A tryptophan sits near the end of a helix in the DUF2695 domain-containing protein from Agrococcus, with leucines beside it and a proline-rich loop just beyond. That stretch is part of the site for a helical, 69-residue minibinder. The structures and outcomes described here are all computed, and none has been measured.

Target sequence: MEDPAAAPIVAEAEAHIGELLALWLTPRPGECLPCFLHRSVEAFGCQNDLRFASRYRDLVAPRATRLRERLEACGGYCDCEALMNVFEPARHLWTPAYEEERPGGGAVCSDAEPPERMPPCGGVRRASTRPCGNWYALRRLYSGRLRRRRW

Starting binder: QIYDYDEKIIKKLFKILYLIKYYKKTKISKRIIYKFKKFLYFAYKHQFNKKHKKIIEYIFRELFLIEKQ

The predicted pose of the binder on its target:
């Protein structure tokens, strides 16, 4: 049984935590879509929908009324798929492929690897849905045929 | 404007810590402290500057002391 005197304090603390979460889920000024998605998915996980991308569109780029359709056309049906299938880290951020020589001869090859950590967002124009310089926007086949879509 | 956004987050973190510290004898629930620590972890790993990371470290230490009681 909770102490009745504690209930207003708990409610106040819950309200402040809720406000903190809302601040975290607000794109920073100039923050690009994939940077916002990356930190939001890292913090809260993917919920099998495009709720973070939709929040970005609603708060930053309200005129991009077809953002959901464009993401889905590129294989982004949820926020994590958008990060895997629609965007990728820019190549200058990757660890390059290399070959390692073993004692006694032979070689071990390593493929290029994406960065473990992304740098701070490079910035985008107001109301933009384009990535900053830290990301590429991948072009995908439209409806299963070879087509190119501009981001 | 990035400075203002980050300062708002830091200000809110201190407000929550203050409520926890000041009212600790009124049994703020483990759930509130758990939610707060989870956010602090992600805020720490995200790209705050070094001053802000030190502030988050301080808040973690204060929460540890409160939980020992």
């Amino acid at each position: 049984m909770e102490d009745p005197a504690a209930a207003p304090i708990v409610a106040e603390a819950e309200a402040h935590i809720g406000e903190l979460l809302a601040l975290w889920l607000t794109p920073r000024p100039g923050e690009c879509l994939p940077c916002f998605l990356h930190r939001s998915v890292e913090a809260f996980g993917c919920q099998n929908d495009l709720r973070f991308a939709s929040r970005y569109r609603d708060l930053v780029a309200p005129r991009a009324t077809r953002l959901r359709e464009r993401l889905e056309a590129c294989g982004g049906y949820c926020d994590c798929e958008a990060l895997m299938n629609v965007f990728e880290p820019a190549r200058h951020l990757w660890t390059p492929a290399y070959e390692e020589e073993r004692p006694g001869g032979g070689a071990v090859c390593s493929d290029a690897e994406p960065p473990e950590r992304m740098p701070p967002c490079g910035g985008v124009r107001r109301a933009s849905t384009r990535p900053c310089g830290n990301w590429y926007a991948l072009r995908r086949l439209y409806s299963g045929r070879l087509r190119r879509r501009r981001w | 404007q990035i400075y203002d956004y980050d300062e708002k987050i830091i200000k809110k973190l201190f407000k929550i810590l203050y409520l926890i510290k000041y009212y600790k004898k009124t049994k703020i629930s483990k759930r509130i402290i758990y939610k707060f620590k989870k956010f602090l972890y992600f805020a720490y790993k995200h790209q705050f500057n070094k001053k802000h990371k030190k502030i988050i470290e301080y808040i973690f230490r204060e929460l540890f002391l409160i939980e020992k009681q």

## Variant 1: F39L

With F39L, the design ranks about level with the start. In the binder's second helix, Phe39 lies against the target's Leu20 and Trp24, while leucine meets Leu20 and Leu21. One hydrophobic fit seems to replace another, and the change is not kept.

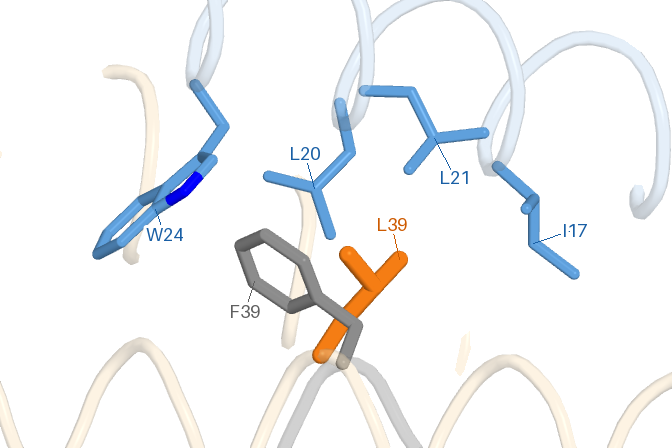
F39L beside the target's Leu20, Leu21 and Trp24, with the old side chain gray, the new one orange and target residues blue. In every panel, a dashed line is a polar contact in that particular model; some don't hold up in repeat predictions, and the text doesn't count them.

## Variant 2: F48H

F48H makes no real difference to the prediction. Phe48, in a binder loop, has no consistent partner. Histidine reaches the target's Pro120, but that earns it no place in the design.

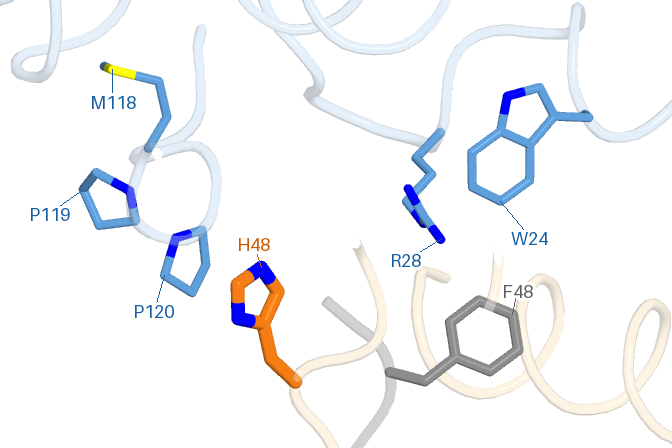
F48H with the target's Met118, Pro119 and Pro120.

## Variant 3: Q1Y

Q1Y also comes out about even. Glutamine and tyrosine both rest on the target's Pro29, so a ring at the binder's tip appears to add little. Gln1 stays.

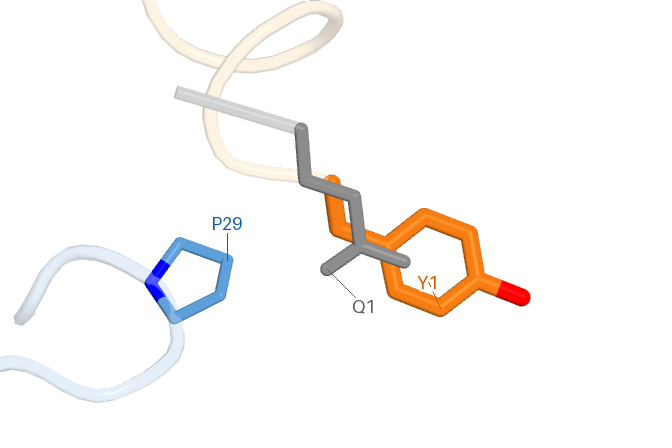
Q1Y next to the target's Pro29.

## Variant 4: F39Y

F39Y is predicted to bind more weakly. Tyrosine retains the target's Leu20 and Trp24 and adds Leu21, but its hydroxyl may be unwelcome on this greasy surface. Elsewhere, the salt bridge from binder Asp6 to target Arg28 disappears.

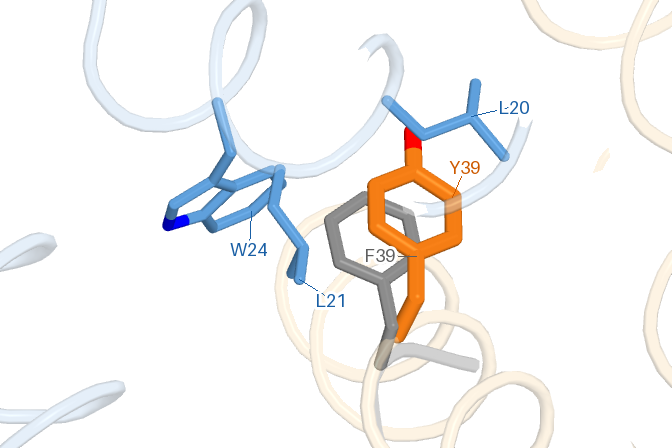
F39Y among the target's Leu20, Leu21 and Trp24.

## Variant 5: I9A

I9A ranks lower. The binder's Ile9, in its first helix, only grazes the target's Leu20 and Trp24, yet with alanine the binder has no reliable placement. Isoleucine may fill space or support its helix in ways those light contacts don't reveal.

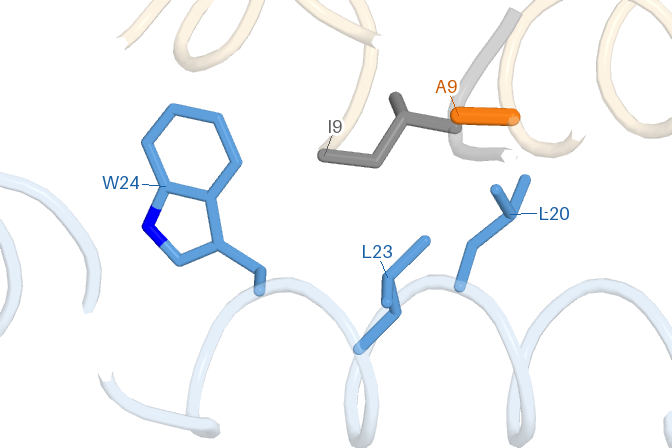
I9A near the target's Leu20, Leu23 and Trp24.

## Variant 6: A43I

With A43I, the modelled interaction gets stronger. Ala43, in the binder's second helix, hardly reaches the target's Trp24. Isoleucine settles against both Trp24 and Leu20, probably filling a hydrophobic gap that a methyl group leaves open. This becomes the best design so far.

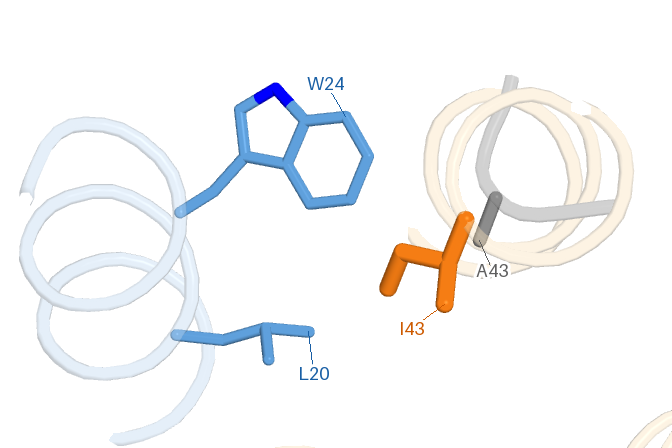
A43I with the target's Leu20 and Trp24.

## Variant 7: F42R

F42R comes out behind the A43I design. The binder's Phe42 leans on the target's Glu42 and Ala43. Arginine might be expected to pair with that glutamate, but it lies along Ala43 and Phe44 instead, apparently bringing a charge with no partner.

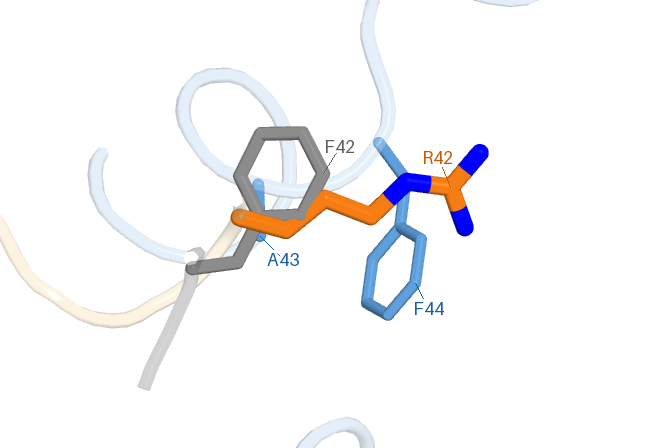
F42R by the target's Ala43 and Phe44, with the old binder laid onto the new pose.

## Variant 8: K12R

K12R leaves the ranking essentially unchanged. From the binder's first helix, either side chain hydrogen-bonds to the target's His16, forms a salt bridge with Glu19 and touches Leu20. Both long, positive residues seem suited to the job, and lysine stays.

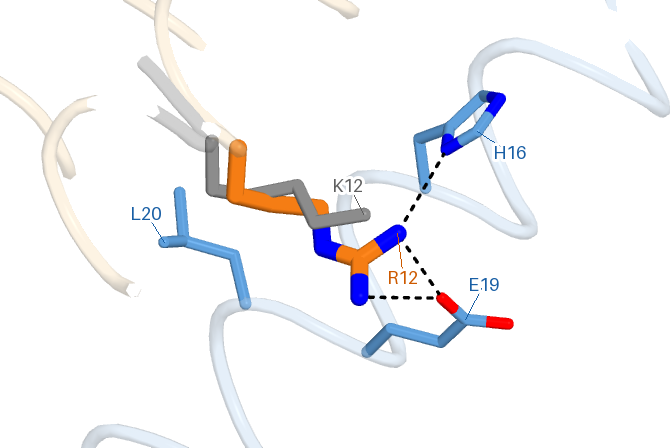
K12R with the target's His16, Glu19 and Leu20.

## Variant 9: I32F

The prediction for I32F is a near tie. In the binder's second helix, the ring covers the same target residues as isoleucine: Ala13, Glu14 and Ile17. Binder Phe36 gains contact with target Ile17, while binder Arg31 loses its salt bridge to Glu14. These may offset each other, and Ile32 remains.

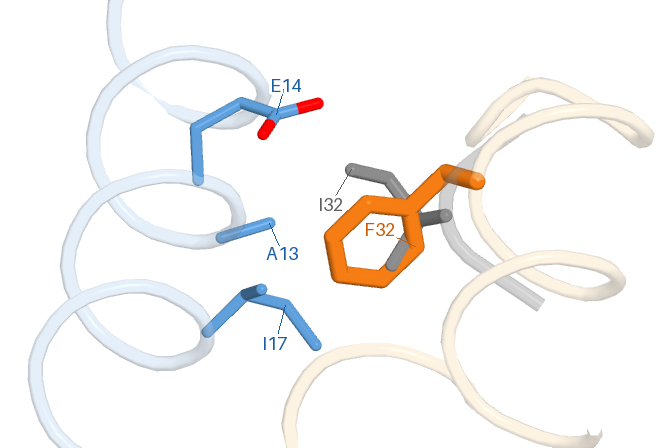
I32F beside the target's Ala13, Glu14 and Ile17.

## Variant 10: I16F

I16F ranks far lower. The binder's Ile16 nestles among the target's His16, Ile17 and Leu20, and with phenylalanine the prediction finds no dependable pose. The likely reason is that a rigid ring is too large for this central spot.

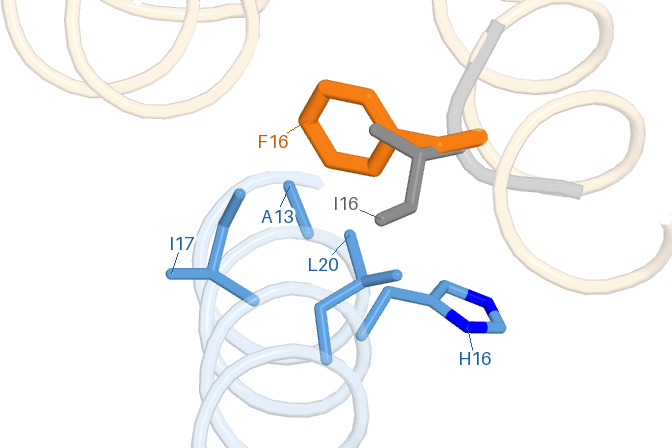
I16F with the target's His16, Ile17 and Leu20.

## Variant 11: Y23L

Y23L is predicted to bind more tightly. Late in the binder's first helix, Tyr23 touches only the target's Ile9. Leucine reaches Ala6, Ile9 and Val10, and binder Tyr22 now meets that isoleucine too. A compact aliphatic group appears to match this nonpolar patch better. Y23L joins A43I in the best design so far.

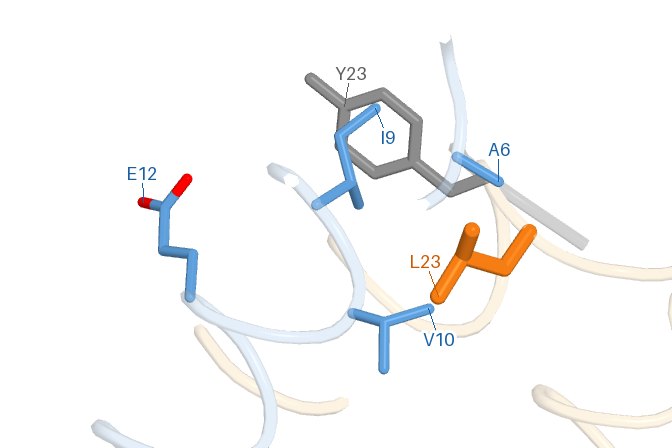
Y23L with the target's Ala6, Ile9 and Val10.

## Variant 12: F39L

Tried on the design carrying A43I and Y23L, F39L comes out ahead. The binder's Phe39 now sits against the target's Leu21 and Phe44, whereas leucine contacts Leu20, Leu21 and Trp24. Binder Phe36 also picks up Leu20.

The same change made no difference earlier. Ile43, one helical turn away, may have left less room for a ring, though no variant isolates that effect. F39L is carried forward.

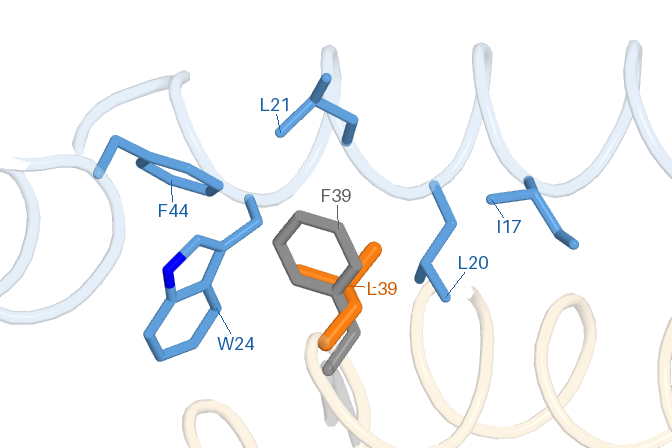
F39L among the target's Leu20, Leu21, Trp24 and Phe44.

## Variant 13: F48H

On this updated design, F48H weakens the modelled interaction. The binder's Phe48 now lies across the target's Pro119 and Pro120, and histidine holds only Pro120. Aromatic rings stack well on prolines, so the swap probably costs a contact that Phe48 lacked the first time.

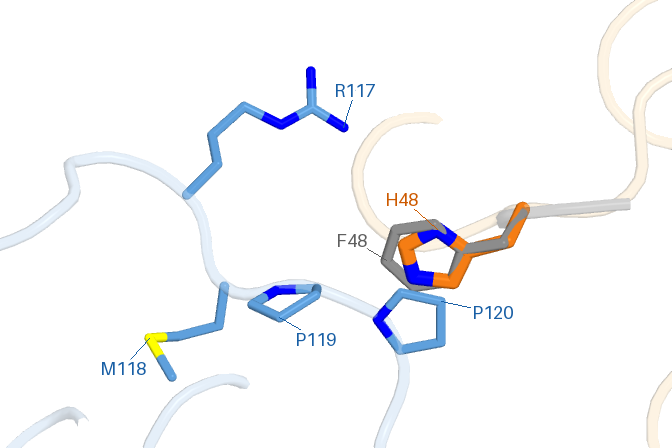
F48H next to the target's Pro119 and Pro120.

## Variant 14: Y22W

Y22W falls far behind the best design so far. Tyrosine and tryptophan both touch the target's Ile9 from the binder's first helix. The extra bulk may be awkward, but the contacts don't account for so large a drop.

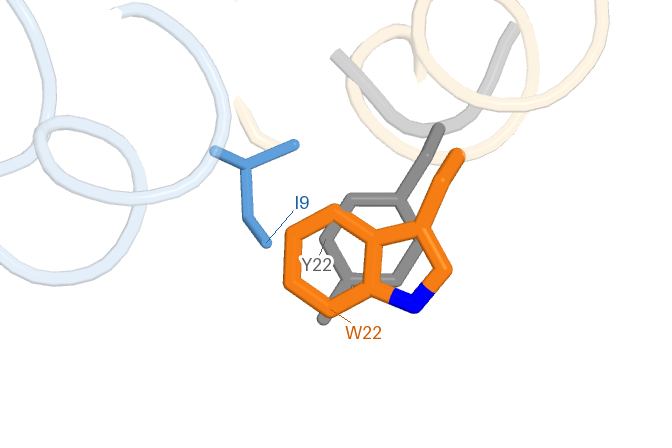
Y22W beside the target's Ile9.

## Variant 15: Y5E

Y5E is predicted to bind much more weakly. Early in the binder's first helix, Tyr5 hydrogen-bonds to the target backbone at Leu23 and Thr26 and nests against Thr26, Arg28 and Pro29. Glutamate retains only Pro29. It has no ring and, when charged, cannot donate a hydrogen bond to a backbone carbonyl.

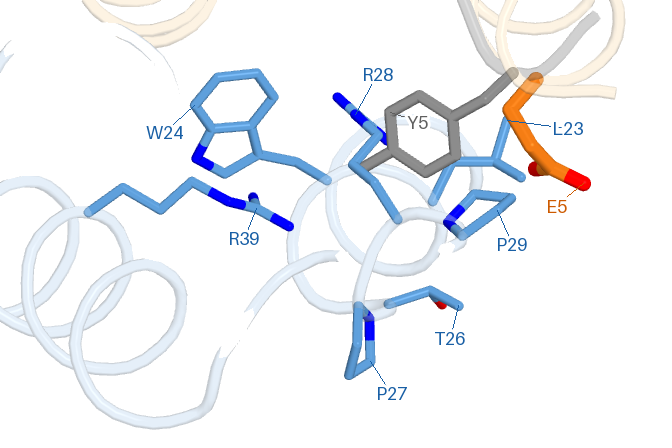
Y5E with the target's Leu23, Thr26, Arg28 and Pro29.

## Variant 16: Y5F

Y5F ranks far lower too. Removing just the hydroxyl leaves the binder's residue 5 without any lasting target contact. Binder Asp6 also loses target Arg28, and binder Ile16 and Phe36 lose target Leu20. The tyrosine's hydrogen bonds therefore seem to help position the whole binder.

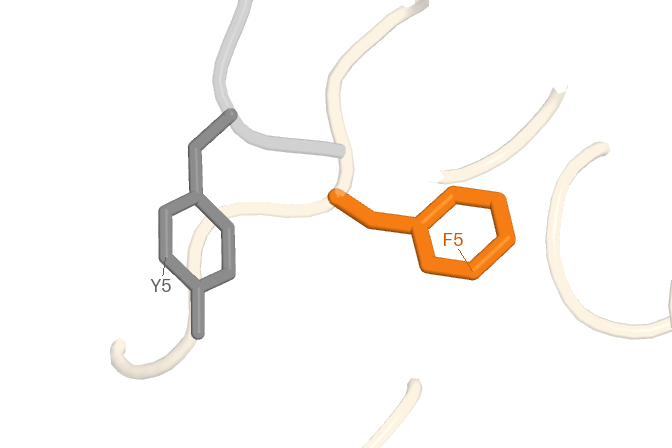
Y5F with the old binder laid onto the new pose and no target residue close enough to draw.

## Variant 17: R31N

With R31N, predicted binding holds roughly steady. In the binder's second helix, both arginine and asparagine merely brush the target's Glu14, which suggests the charge contributes little here. Arg31 is retained.

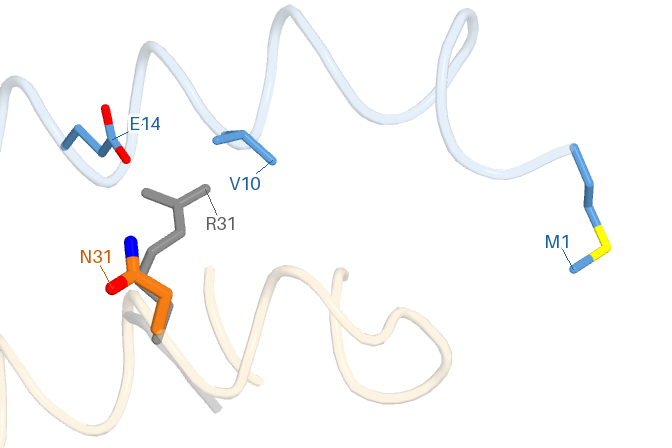
R31N near the target's Val10 and Glu14.

## Variant 18: Y5W

Y5W makes the modelled interaction much weaker. Tryptophan keeps no stable hold on the target, and the same Arg28 and Leu20 contacts vanish as with Y5F. A new hydrogen bond from binder Tyr3 to target Glu31 does not make up for this. Indole can donate a hydrogen bond, but presumably not from where tyrosine's hydroxyl sits.

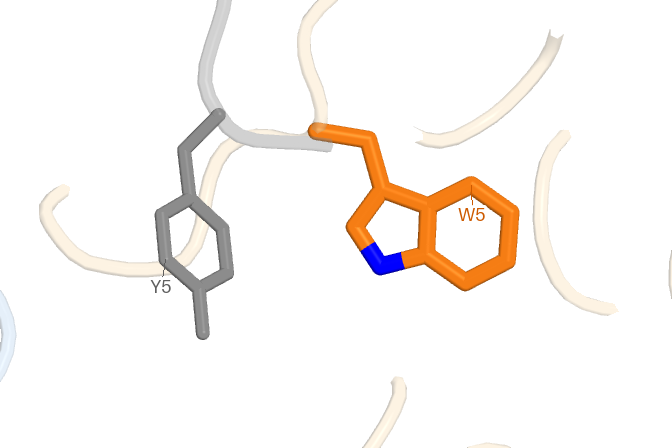
Y5W with the old binder laid onto the new pose, where no target residue is near enough to be shown.

## Variant 19: F42N

F42N ranks higher and is kept. The binder's Phe42 simply rests on the target's Glu42 and Ala43. Asparagine still touches Ala43 and adds hydrogen bonds to the target's Trp24, Glu42 and the backbone of Arg39. Binder Tyr5 also gains contact with Trp24, and binder Leu39 with Phe44. A short amide that both donates and accepts hydrogen bonds seems to fit where the longer arginine did not.

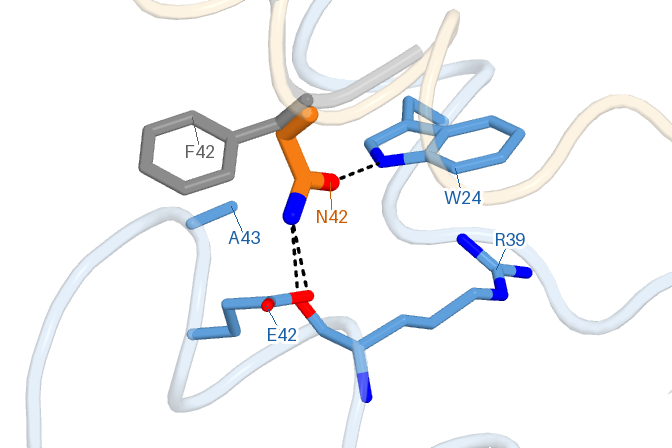
F42N with the target's Trp24, Arg39, Glu42 and Ala43.

## What the predictions favor

The best design overall combines Y23L/F39L/F42N/A43I. It ranks far above the start, and its interface is predicted with confidence.

Final binder: QIYDYDEKIIKKLFKILYLIKYLKKTKISKRIIYKFKKLLYNIYKHQFNKKHKKIIEYIFRELFLIEKQ

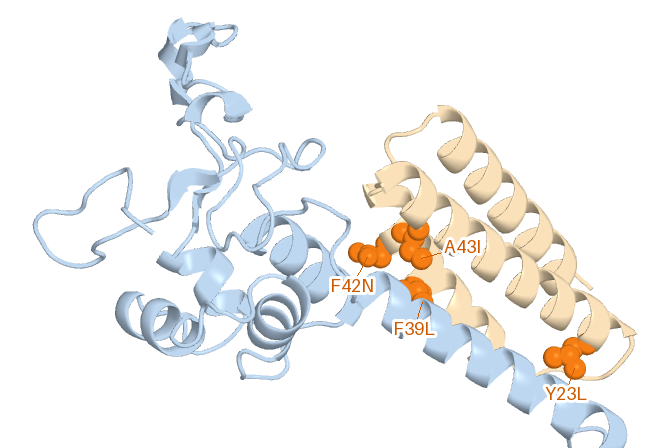
The final complex, with the target pale blue, the binder pale orange and the side chains that differ from the start as orange spheres.

The predictions favor aliphatic side chains along the target's hydrophobic face. The binder's Ile9, Ile16, Leu39 and Ile43 cover the area around target Leu20 and Trp24, while binder Leu23 suits the target's Ala6, Ile9 and Val10. Avoid alanine at binder position 9, phenylalanine at 16, tryptophan at 22 and tyrosine at 39.

Polar groups are favored where they have well-placed partners. Binder position 5 calls for tyrosine, which bonds to the target backbone, and glutamate, phenylalanine and tryptophan all fare far worse in the models. Position 42 favors asparagine over phenylalanine or arginine, and position 12 takes either lysine or arginine opposite target Glu19. At position 48, phenylalanine is preferred to histidine once it reaches the target's prolines. Binder positions 1, 31 and 32 tolerate the changes tried, with no predicted gain.